Q: The target is a metallophosphoesterase from Bacteroidota, possibly a single domain of it: MLMAFIDTNPMIPEFYKNSEYGPHVAGQQPERQLDWLDKLLANSDARWKIVVGHHPVYTAGPRTENYDTLAVRKALQPVLEKHKVDVYLSGHEHSMQHLKNSHEHFHQFISGAGSEVTPVRQNLTYNRFVAAEYGFMYFAVNARQLRCSIVDHEGKTTYSTVVSK

The starting nanobody, numbered sequentially along its chain, is: QVQLVESGGGLVQAGGSLRLSCAASGYTSSIFAIGWFRQAPGKEREGVAAMLLGQGIILYADSVKGRFTISRDKGKNTVYLQMDSLKPEDTATYYCAARLGGRISAEFDQWGQGTQVTVSS

Here is the predicted structure of the unmutated complex.
Amino acid sequence: MLMAFIDTNPMIPEFYKNSEYGPHVAGQQPERQLDWLDKLLANSDARWKIVVGHHPVYTAGPRTENYDTLAVRKALQPVLEKHKVDVYLSGHEHSMQHLKNSHEHFHQFISGAGSEVTPVRQNLTYNRFVAAEYGFMYFAVNARQLRCSIVDHEGKTTYSTVVSK
Amino acid sequence: QVQLVESGGGLVQAGGSLRLSCAASGYTSSIFAIGWFRQAPGKEREGVAAMLLGQGIILYADSVKGRFTISRDKGKNTVYLQMDSLKPEDTATYYCAARLGGRISAEFDQWGQGTQVTVSS
Repeated sequence: MLMAFIDTNPMIPEFYKNSEYGPHVAGQQPERQLDWLDKLLANSDARWKIVVGHHPVYTAGPRTENYDTLAVRKALQPVLEKHKVDVYLSGHEHSMQHLKNSHEHFHQFISGAGSEVTPVRQNLTYNRFVAAEYGFMYFAVNARQLRCSIVDHEGKTTYSTVVSK
Repeated sequence: QVQLVESGGGLVQAGGSLRLSCAASGYTSSIFAIGWFRQAPGKEREGVAAMLLGQGIILYADSVKGRFTISRDKGKNTVYLQMDSLKPEDTATYYCAARLGGRISAEFDQWGQGTQVTVSS
């Protein structure tokens, strides 16, 4: 299993408008990281490829069409799909989500553990499970299956799913 | 920099239990993920359990789910691996590893020295 950790902040152009970093620094940072990730994924024969970041590519939370979500999607989604990344793990939203576009290989899971919970939109076509709730997200992985369980603060499983190979 | 020190290894009979500890020191607030890996003689190192601290996500190898539990003591900067229902195939050197935030990395980049676990039949 390959697990790649990335920084999604440099992929968001709006963050550089109020930063001491100029646009030329932003161009270096996001392109360099994306090139590194592209090469890492291309050279890996790992059975499971997982990418971990902060900002979601898709979300049913308040940021569904927010500038940061759209910017990260534009930058990251092509790399994830090119290499058939299996799972993208993120936070940023304050809800528990499993998202999957039918035309894309990767699954997205959002785990927003925290003190506050924000609403989720129930009517999005990529929703597999969305809940405005606290909890933990557990994964069990073998060569054929990646199993996900979402568990509330009382220890009750509220959702489970299997990604098969 | 972060330093990781494992303890709690030893010899145990099949069906027994051990609790491994990983004490973290240094810039521990920078730890983004922490986990346990193992390596048996002549085999590749494999992931056992991991905790993604920012997301509250826990991952297990399927072979240990239900038998092993990763947990954290926030006050002591210590991560535990509770190993129950141990089998001879769990015999390995167990490593604690961390992934620091704010860096681009493929995998865990801070490693302990390891602790030996031997499960006799």

A: Every structure and outcome here is a model's prediction, not an experimental measurement.

Q: Might the G56R variant, in CDR2, be expected to bind the target more poorly?

A: No; it should bind better. Arg56 keeps glycine's backbone hydrogen bonding with the target's Met137 and adds packing against Phe136. That extra side-chain contact probably explains the gain. This design becomes the parent.

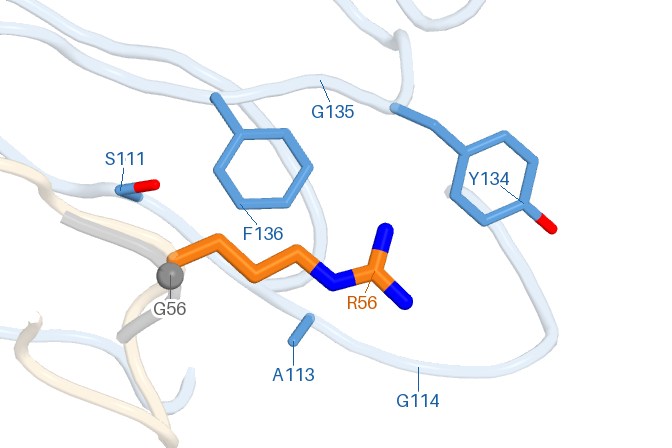
G56R near the target's Ala113 and Phe136, with the old side chain gray, the new one orange and target residues blue. In every panel, a dashed line is a polar contact in that particular model; a bond that most other predictions lack is treated as absent in the text.

Q: In the computational model, does E107T in CDR3 tighten or loosen the complex?

A: Neither; the modelled complex is about as tight. Glu107 has no lasting target contact, and threonine only grazes the target's Met3. The parent stays.

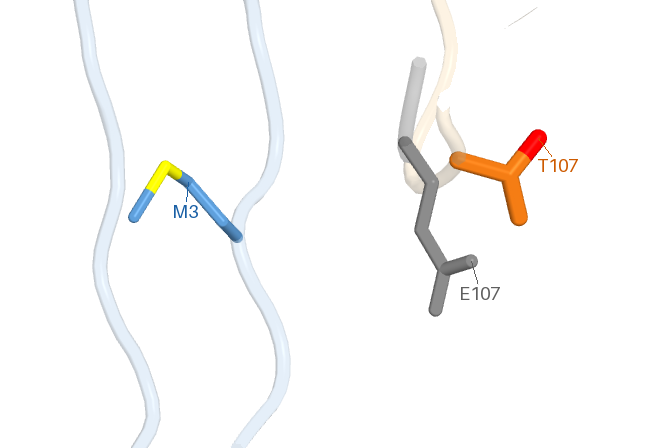
E107T beside the target's Met3.

Q: After L52Y in CDR2, does predicted binding go down?

A: Yes, sharply, and no reliable pose emerges. Leu52 rests against the target's Phe5 and Val52, a nonpolar patch that may not accommodate tyrosine's larger ring and hydroxyl.

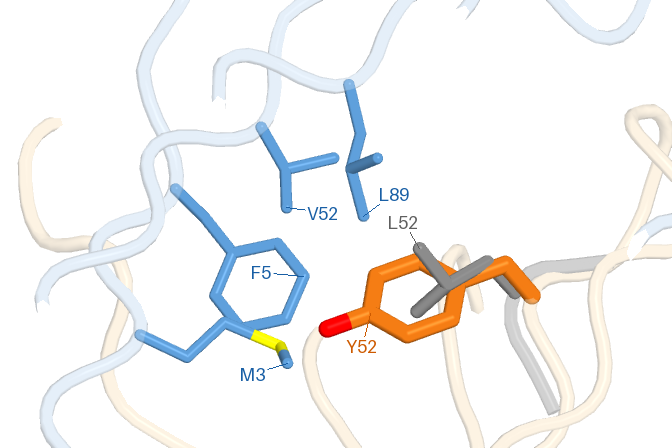
L52Y laid onto the parent's pose, with the target's Met3, Phe5, Val52 and Leu89.

Q: Might I57M/R99I/F108W, spanning CDR2 and CDR3, be expected to bind more poorly?

A: No; it should bind better. Met57 keeps isoleucine's contacts with the target's Leu89, Ser111, Met137 and Phe139, and also reaches Phe109 and Ile110. Ile99 meets the target's Phe5 as arginine does, but without a charge. Neither residue at 108 makes steady contact. The binder's Arg56 also gains hydrogen bonds to the target's Ser111 and Gly135. No single substitution can be credited, and all three enter the parent.

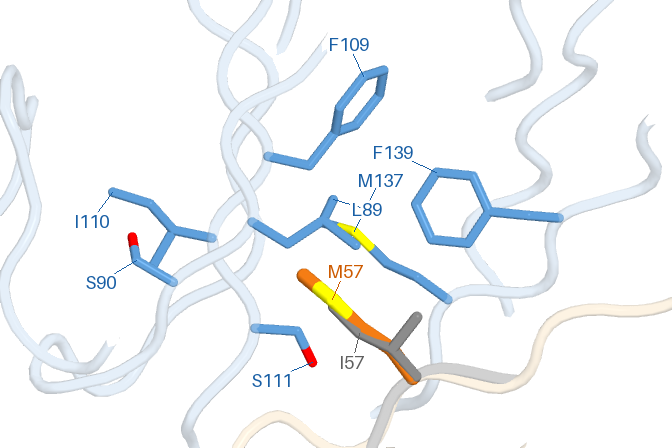
I57M among the target's Leu89, Phe109, Ile110, Ser111, Met137 and Phe139.

Q: In the model, does L52I/R103Y/A106M, in CDR2 and CDR3, tighten or loosen the complex?

A: It loosens the modelled complex greatly. Ile52 still meets the target's Phe5 and Val52, along with Met3, but CDR3 sits differently. Position 103 goes from brushing the target's Phe5 to touching Gln28, and 106 leaves Leu40 for Phe5 and Ile6. The binder's Ile104 trades the target's Gln33 and Trp36 for Arg32. This rearrangement may be the cost, though its cause is not isolated.

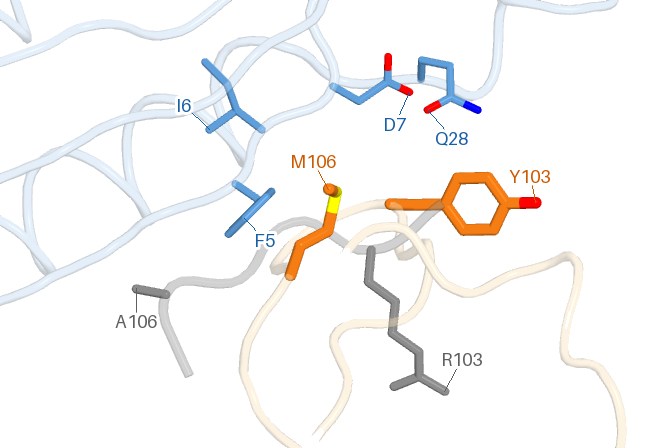
A106M and R103Y near the target's Phe5, Ile6 and Gln28, with the old binder laid onto the new pose.

Q: After L52K/I58L/S105A, in the same loops, does predicted binding fall?

A: Yes, steeply, with no dependable pose. In the parent, Ile58 lies against the target's Phe136 and Tyr138 and pairs its backbone with Met137 and Phe139, while Ser105 pairs with the target's Phe5. Leucine and alanine could keep such backbone bonds, so lysine's charge on the nonpolar patch under Leu52 is a plausible but unproven cause.

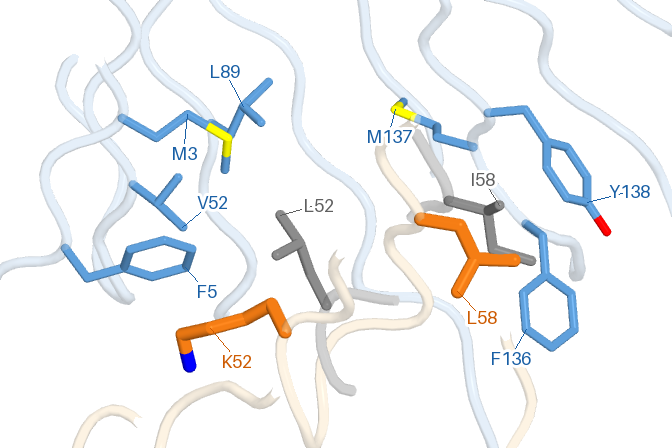
I58L and L52K with the target's Phe5, Val52, Phe136 and Tyr138.

Q: Might A33S/L59Y/R103I, one substitution in each CDR, be expected to bind more poorly?

A: Yes, far poorer binding is expected, and the pose is uncertain. The parent's Ala33 touches the target's Phe5, Leu59 meets Met3 and Phe139, and Arg103 only skims Phe5. Added polarity at 33 or bulk at 59 could disturb these nonpolar contacts, but the effects cannot be separated.

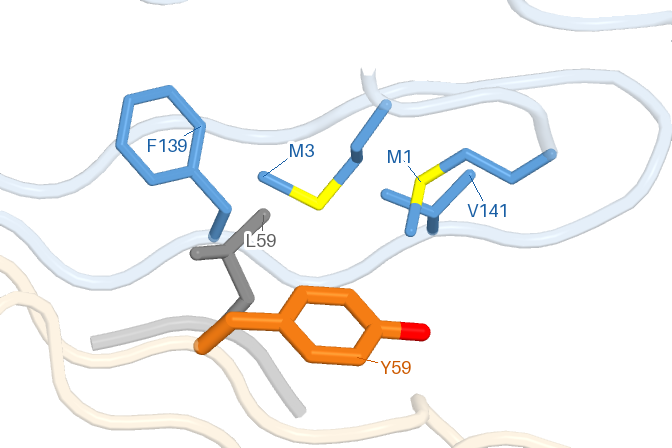
L59Y near the target's Met3, Phe139 and Val141.

Q: Does Q55L in CDR2 tighten or loosen the modelled complex?

A: It tightens it in the model. Leucine gives up glutamine's hydrogen bond to the target's Gly53 backbone, keeps the Ser90 contact and the backbone bond to Ser111, and adds packing on Leu89. Nonpolar contact seems to matter more here, even though the binder's Arg56 loses its bonds to Ser111 and Gly135, and its Asp62 loses a salt bridge to the target's Arg147. Leu55 joins the parent.

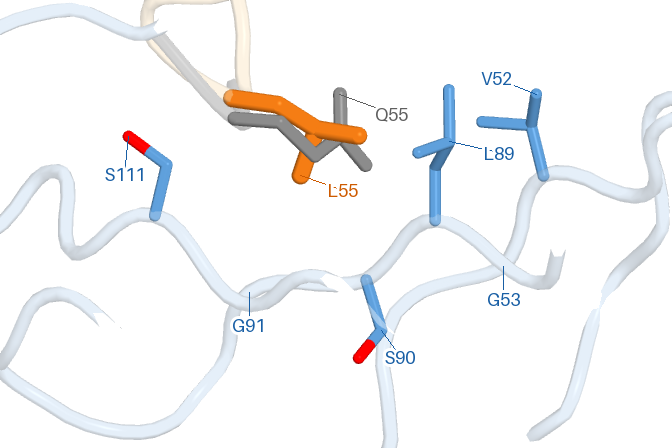
Q55L beside the target's Gly53, Leu89, Ser90 and Ser111.

Q: After A106L in CDR3, does predicted binding go down?

A: Yes, it goes down. Ala106 sits against the target's helical Leu40, whereas leucine contacts Trp36 instead. The larger side chain probably cannot settle where alanine's methyl group fits.

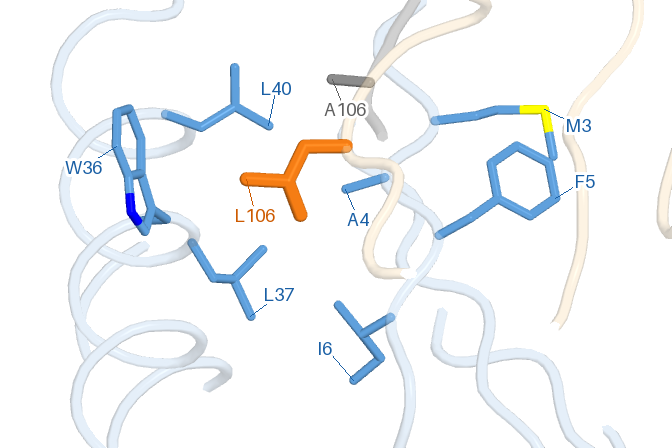
A106L near the target's Phe5, Trp36 and Leu40.

Q: Might the L55D variant be expected to bind more poorly?

A: Yes, much poorer binding is expected. Aspartate loses leucine's contacts with the target's Leu89, Ser90 and Ser111, and merely grazes Phe136. CDR2 shifts, with the binder's Leu53 taking over contact with the target's Val52 and Ser90. Burying a negative charge in leucine's place is probably too costly.

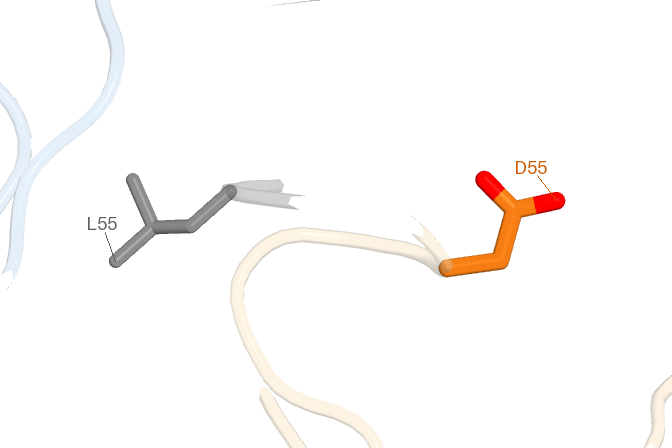
L55D, with the old binder laid onto the new pose and no target residue close enough to draw.

Q: In the model, does R56K tighten or loosen the complex?

A: Neither; predicted binding is about the same. Lysine keeps the packing on the target's Phe136 and backbone pairing with Met137, hydrogen-bonds to Ala113 where arginine packs, and adds a backbone bond to Ser111. Either long, basic side chain seems to serve, and Arg56 stays.

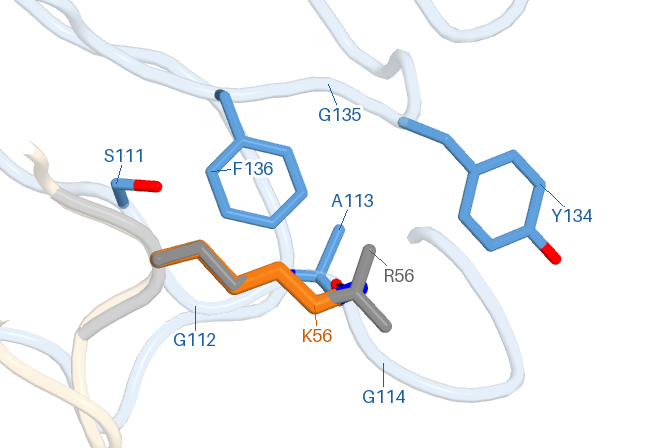
R56K beside the target's Ser111, Ala113 and Phe136.

Q: After M57T/L59V/A106L, in CDR2 and CDR3, does predicted binding drop?

A: Yes, by a lot. Thr57 hydrogen-bonds to the target's Ser111 but no longer reaches Phe109 or Ile110, while Val59 retains Met3 and Phe139. Leu106 moves from the target's Leu40 to Phe5 and Ile6, and the binder's Ser105 loses its backbone bond to Phe5. A106L is unfavorable alone, so it probably contributes; the others' shares are unknown.

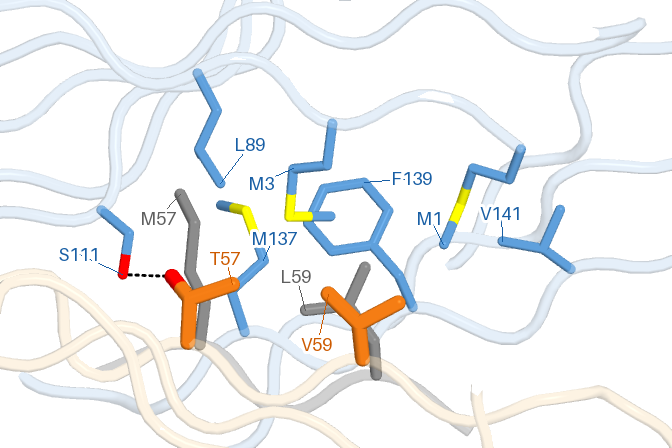
M57T and L59V with the target's Met3, Leu89, Ser111, Met137 and Phe139.

Q: Might M57I be expected to bind more poorly?

A: No; binding should be similar. Isoleucine keeps the target's Leu89, Ser111 and Phe139 but loses Phe109, Ile110 and Met137. Methionine's extra reach apparently adds little, so it may not explain the gain from I57M/R99I/F108W. The parent keeps Met57.

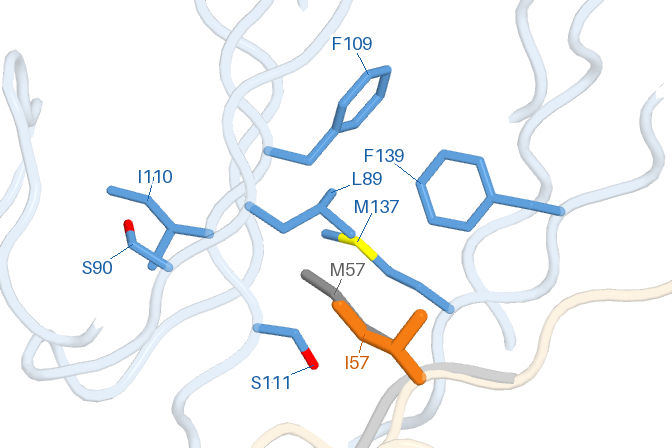
M57I among the target's Leu89, Phe109, Ser111 and Phe139.

Q: Does M57F tighten or loosen the modelled complex?

A: It loosens it in the model. Phenylalanine touches the same target residues as methionine, but the binder's Leu55 loses contact with the target's Leu89. The rigid ring may crowd its neighbor in a way that aliphatic side chains avoid.

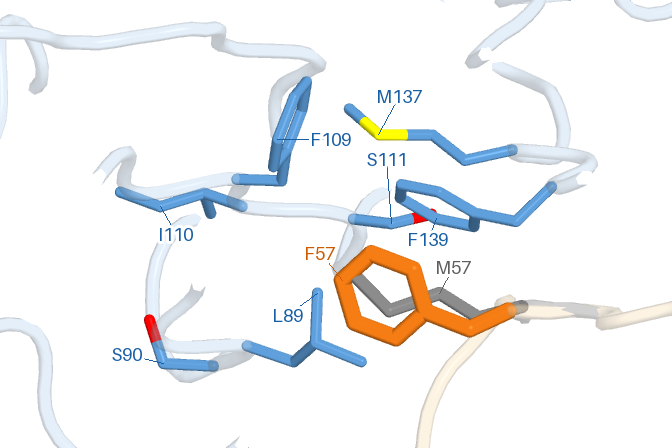
M57F among the target's Leu89, Phe109, Met137 and Phe139.

Q: After L55F, does predicted binding go down?

A: No, it stays roughly level. Phenylalanine keeps the target's Ser90 and the backbone bond to Ser111, and exchanges Leu89 for Val52, Gly53, His54 and Gly91. There seems to be room for a ring here, but no clear benefit, so Leu55 remains.

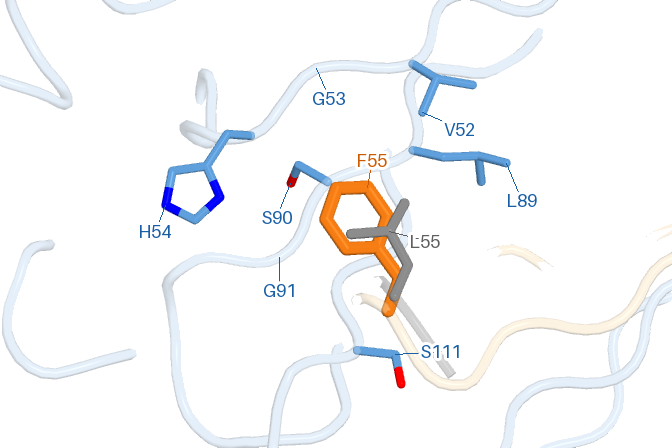
L55F near the target's Val52, His54, Leu89 and Ser90.

Q: Might F32Y/L59P/I104R, across all three CDRs, be expected to bind more poorly?

A: Yes, far poorer binding is expected, without a trustworthy pose. The parent's Phe32 meets the target's Phe5 and Val52, Leu59 meets Met3 and Phe139, and Ile104 meets Gln33 and Trp36. Proline could distort the CDR2 strand, while the other substitutions add polarity or charge at packing sites. Any of them might be responsible.

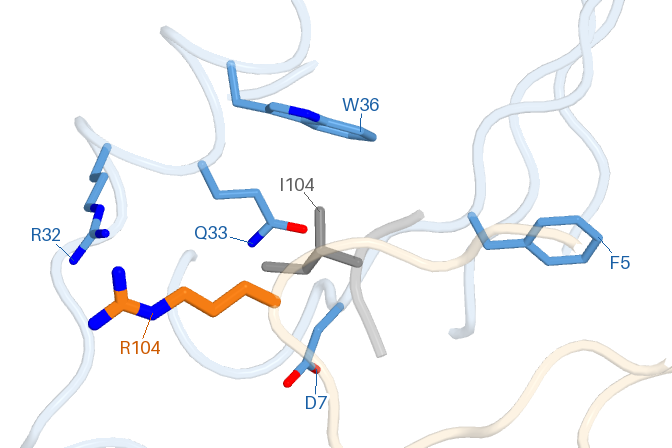
I104R laid onto the parent's pose, near the target's Arg32, Gln33 and Trp36.

Q: In the model, does F32V in CDR1 tighten or loosen the complex?

A: Neither; predicted binding barely changes. Valine loses the target's Val52 and only brushes Phe5, while the binder's Ala106 gains contact with the target's Ala4. The ring appears dispensable, though the parent retains it.

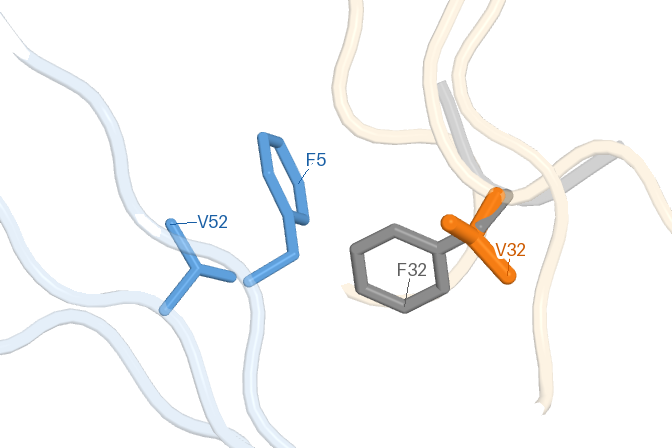
F32V beside the target's Phe5 and Val52.

Q: Which design is best overall?

A: The one carrying Q55L/G56R/I57M/R99I/F108W, which has a confidently modelled interface and is predicted to bind far better than the start: QVQLVESGGGLVQAGGSLRLSCAASGYTSSIFAIGWFRQAPGKEREGVAAMLLGLRMILYADSVKGRFTISRDKGKNTVYLQMDSLKPEDTATYYCAAILGGRISAEWDQWGQGTQVTVSS

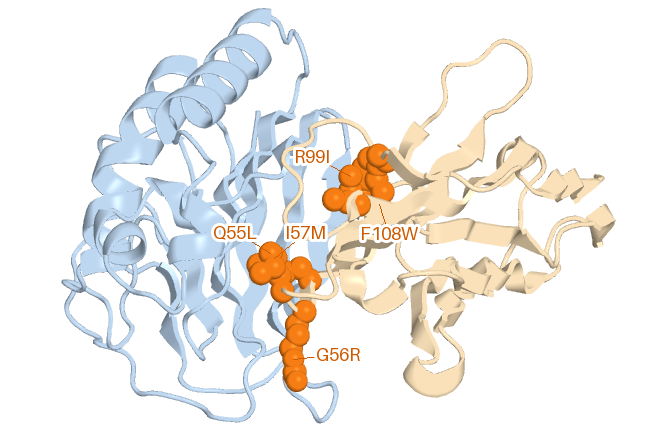
The final complex, with the target pale blue, the binder pale orange and side chains that differ from the start as orange spheres.

Q: What does this target want from a binder?

A: The predictions favor backbone pairing supported by well-fitted nonpolar side chains. Binder residues 56, 58, 60 and 62 pair with the target's Met137 to Val141 strand, and Ser105 pairs with the target's Phe5.

In CDR2, they favor leucine or phenylalanine at 55, arginine or lysine at 56, and methionine or isoleucine at 57. Leu52, Ile58 and Leu59 supply further packing. In CDR3, Ile99 meets the target's Phe5, Ile104 its Trp36, and the small Ala106 its Leu40. Positions 32 and 107 show some tolerance.

The predictions disfavor tyrosine at 52, aspartate at 55, phenylalanine at 57 and leucine at 106. Lysine at 52, proline at 59 and arginine at 104 are also suspect, but appear only alongside other substitutions.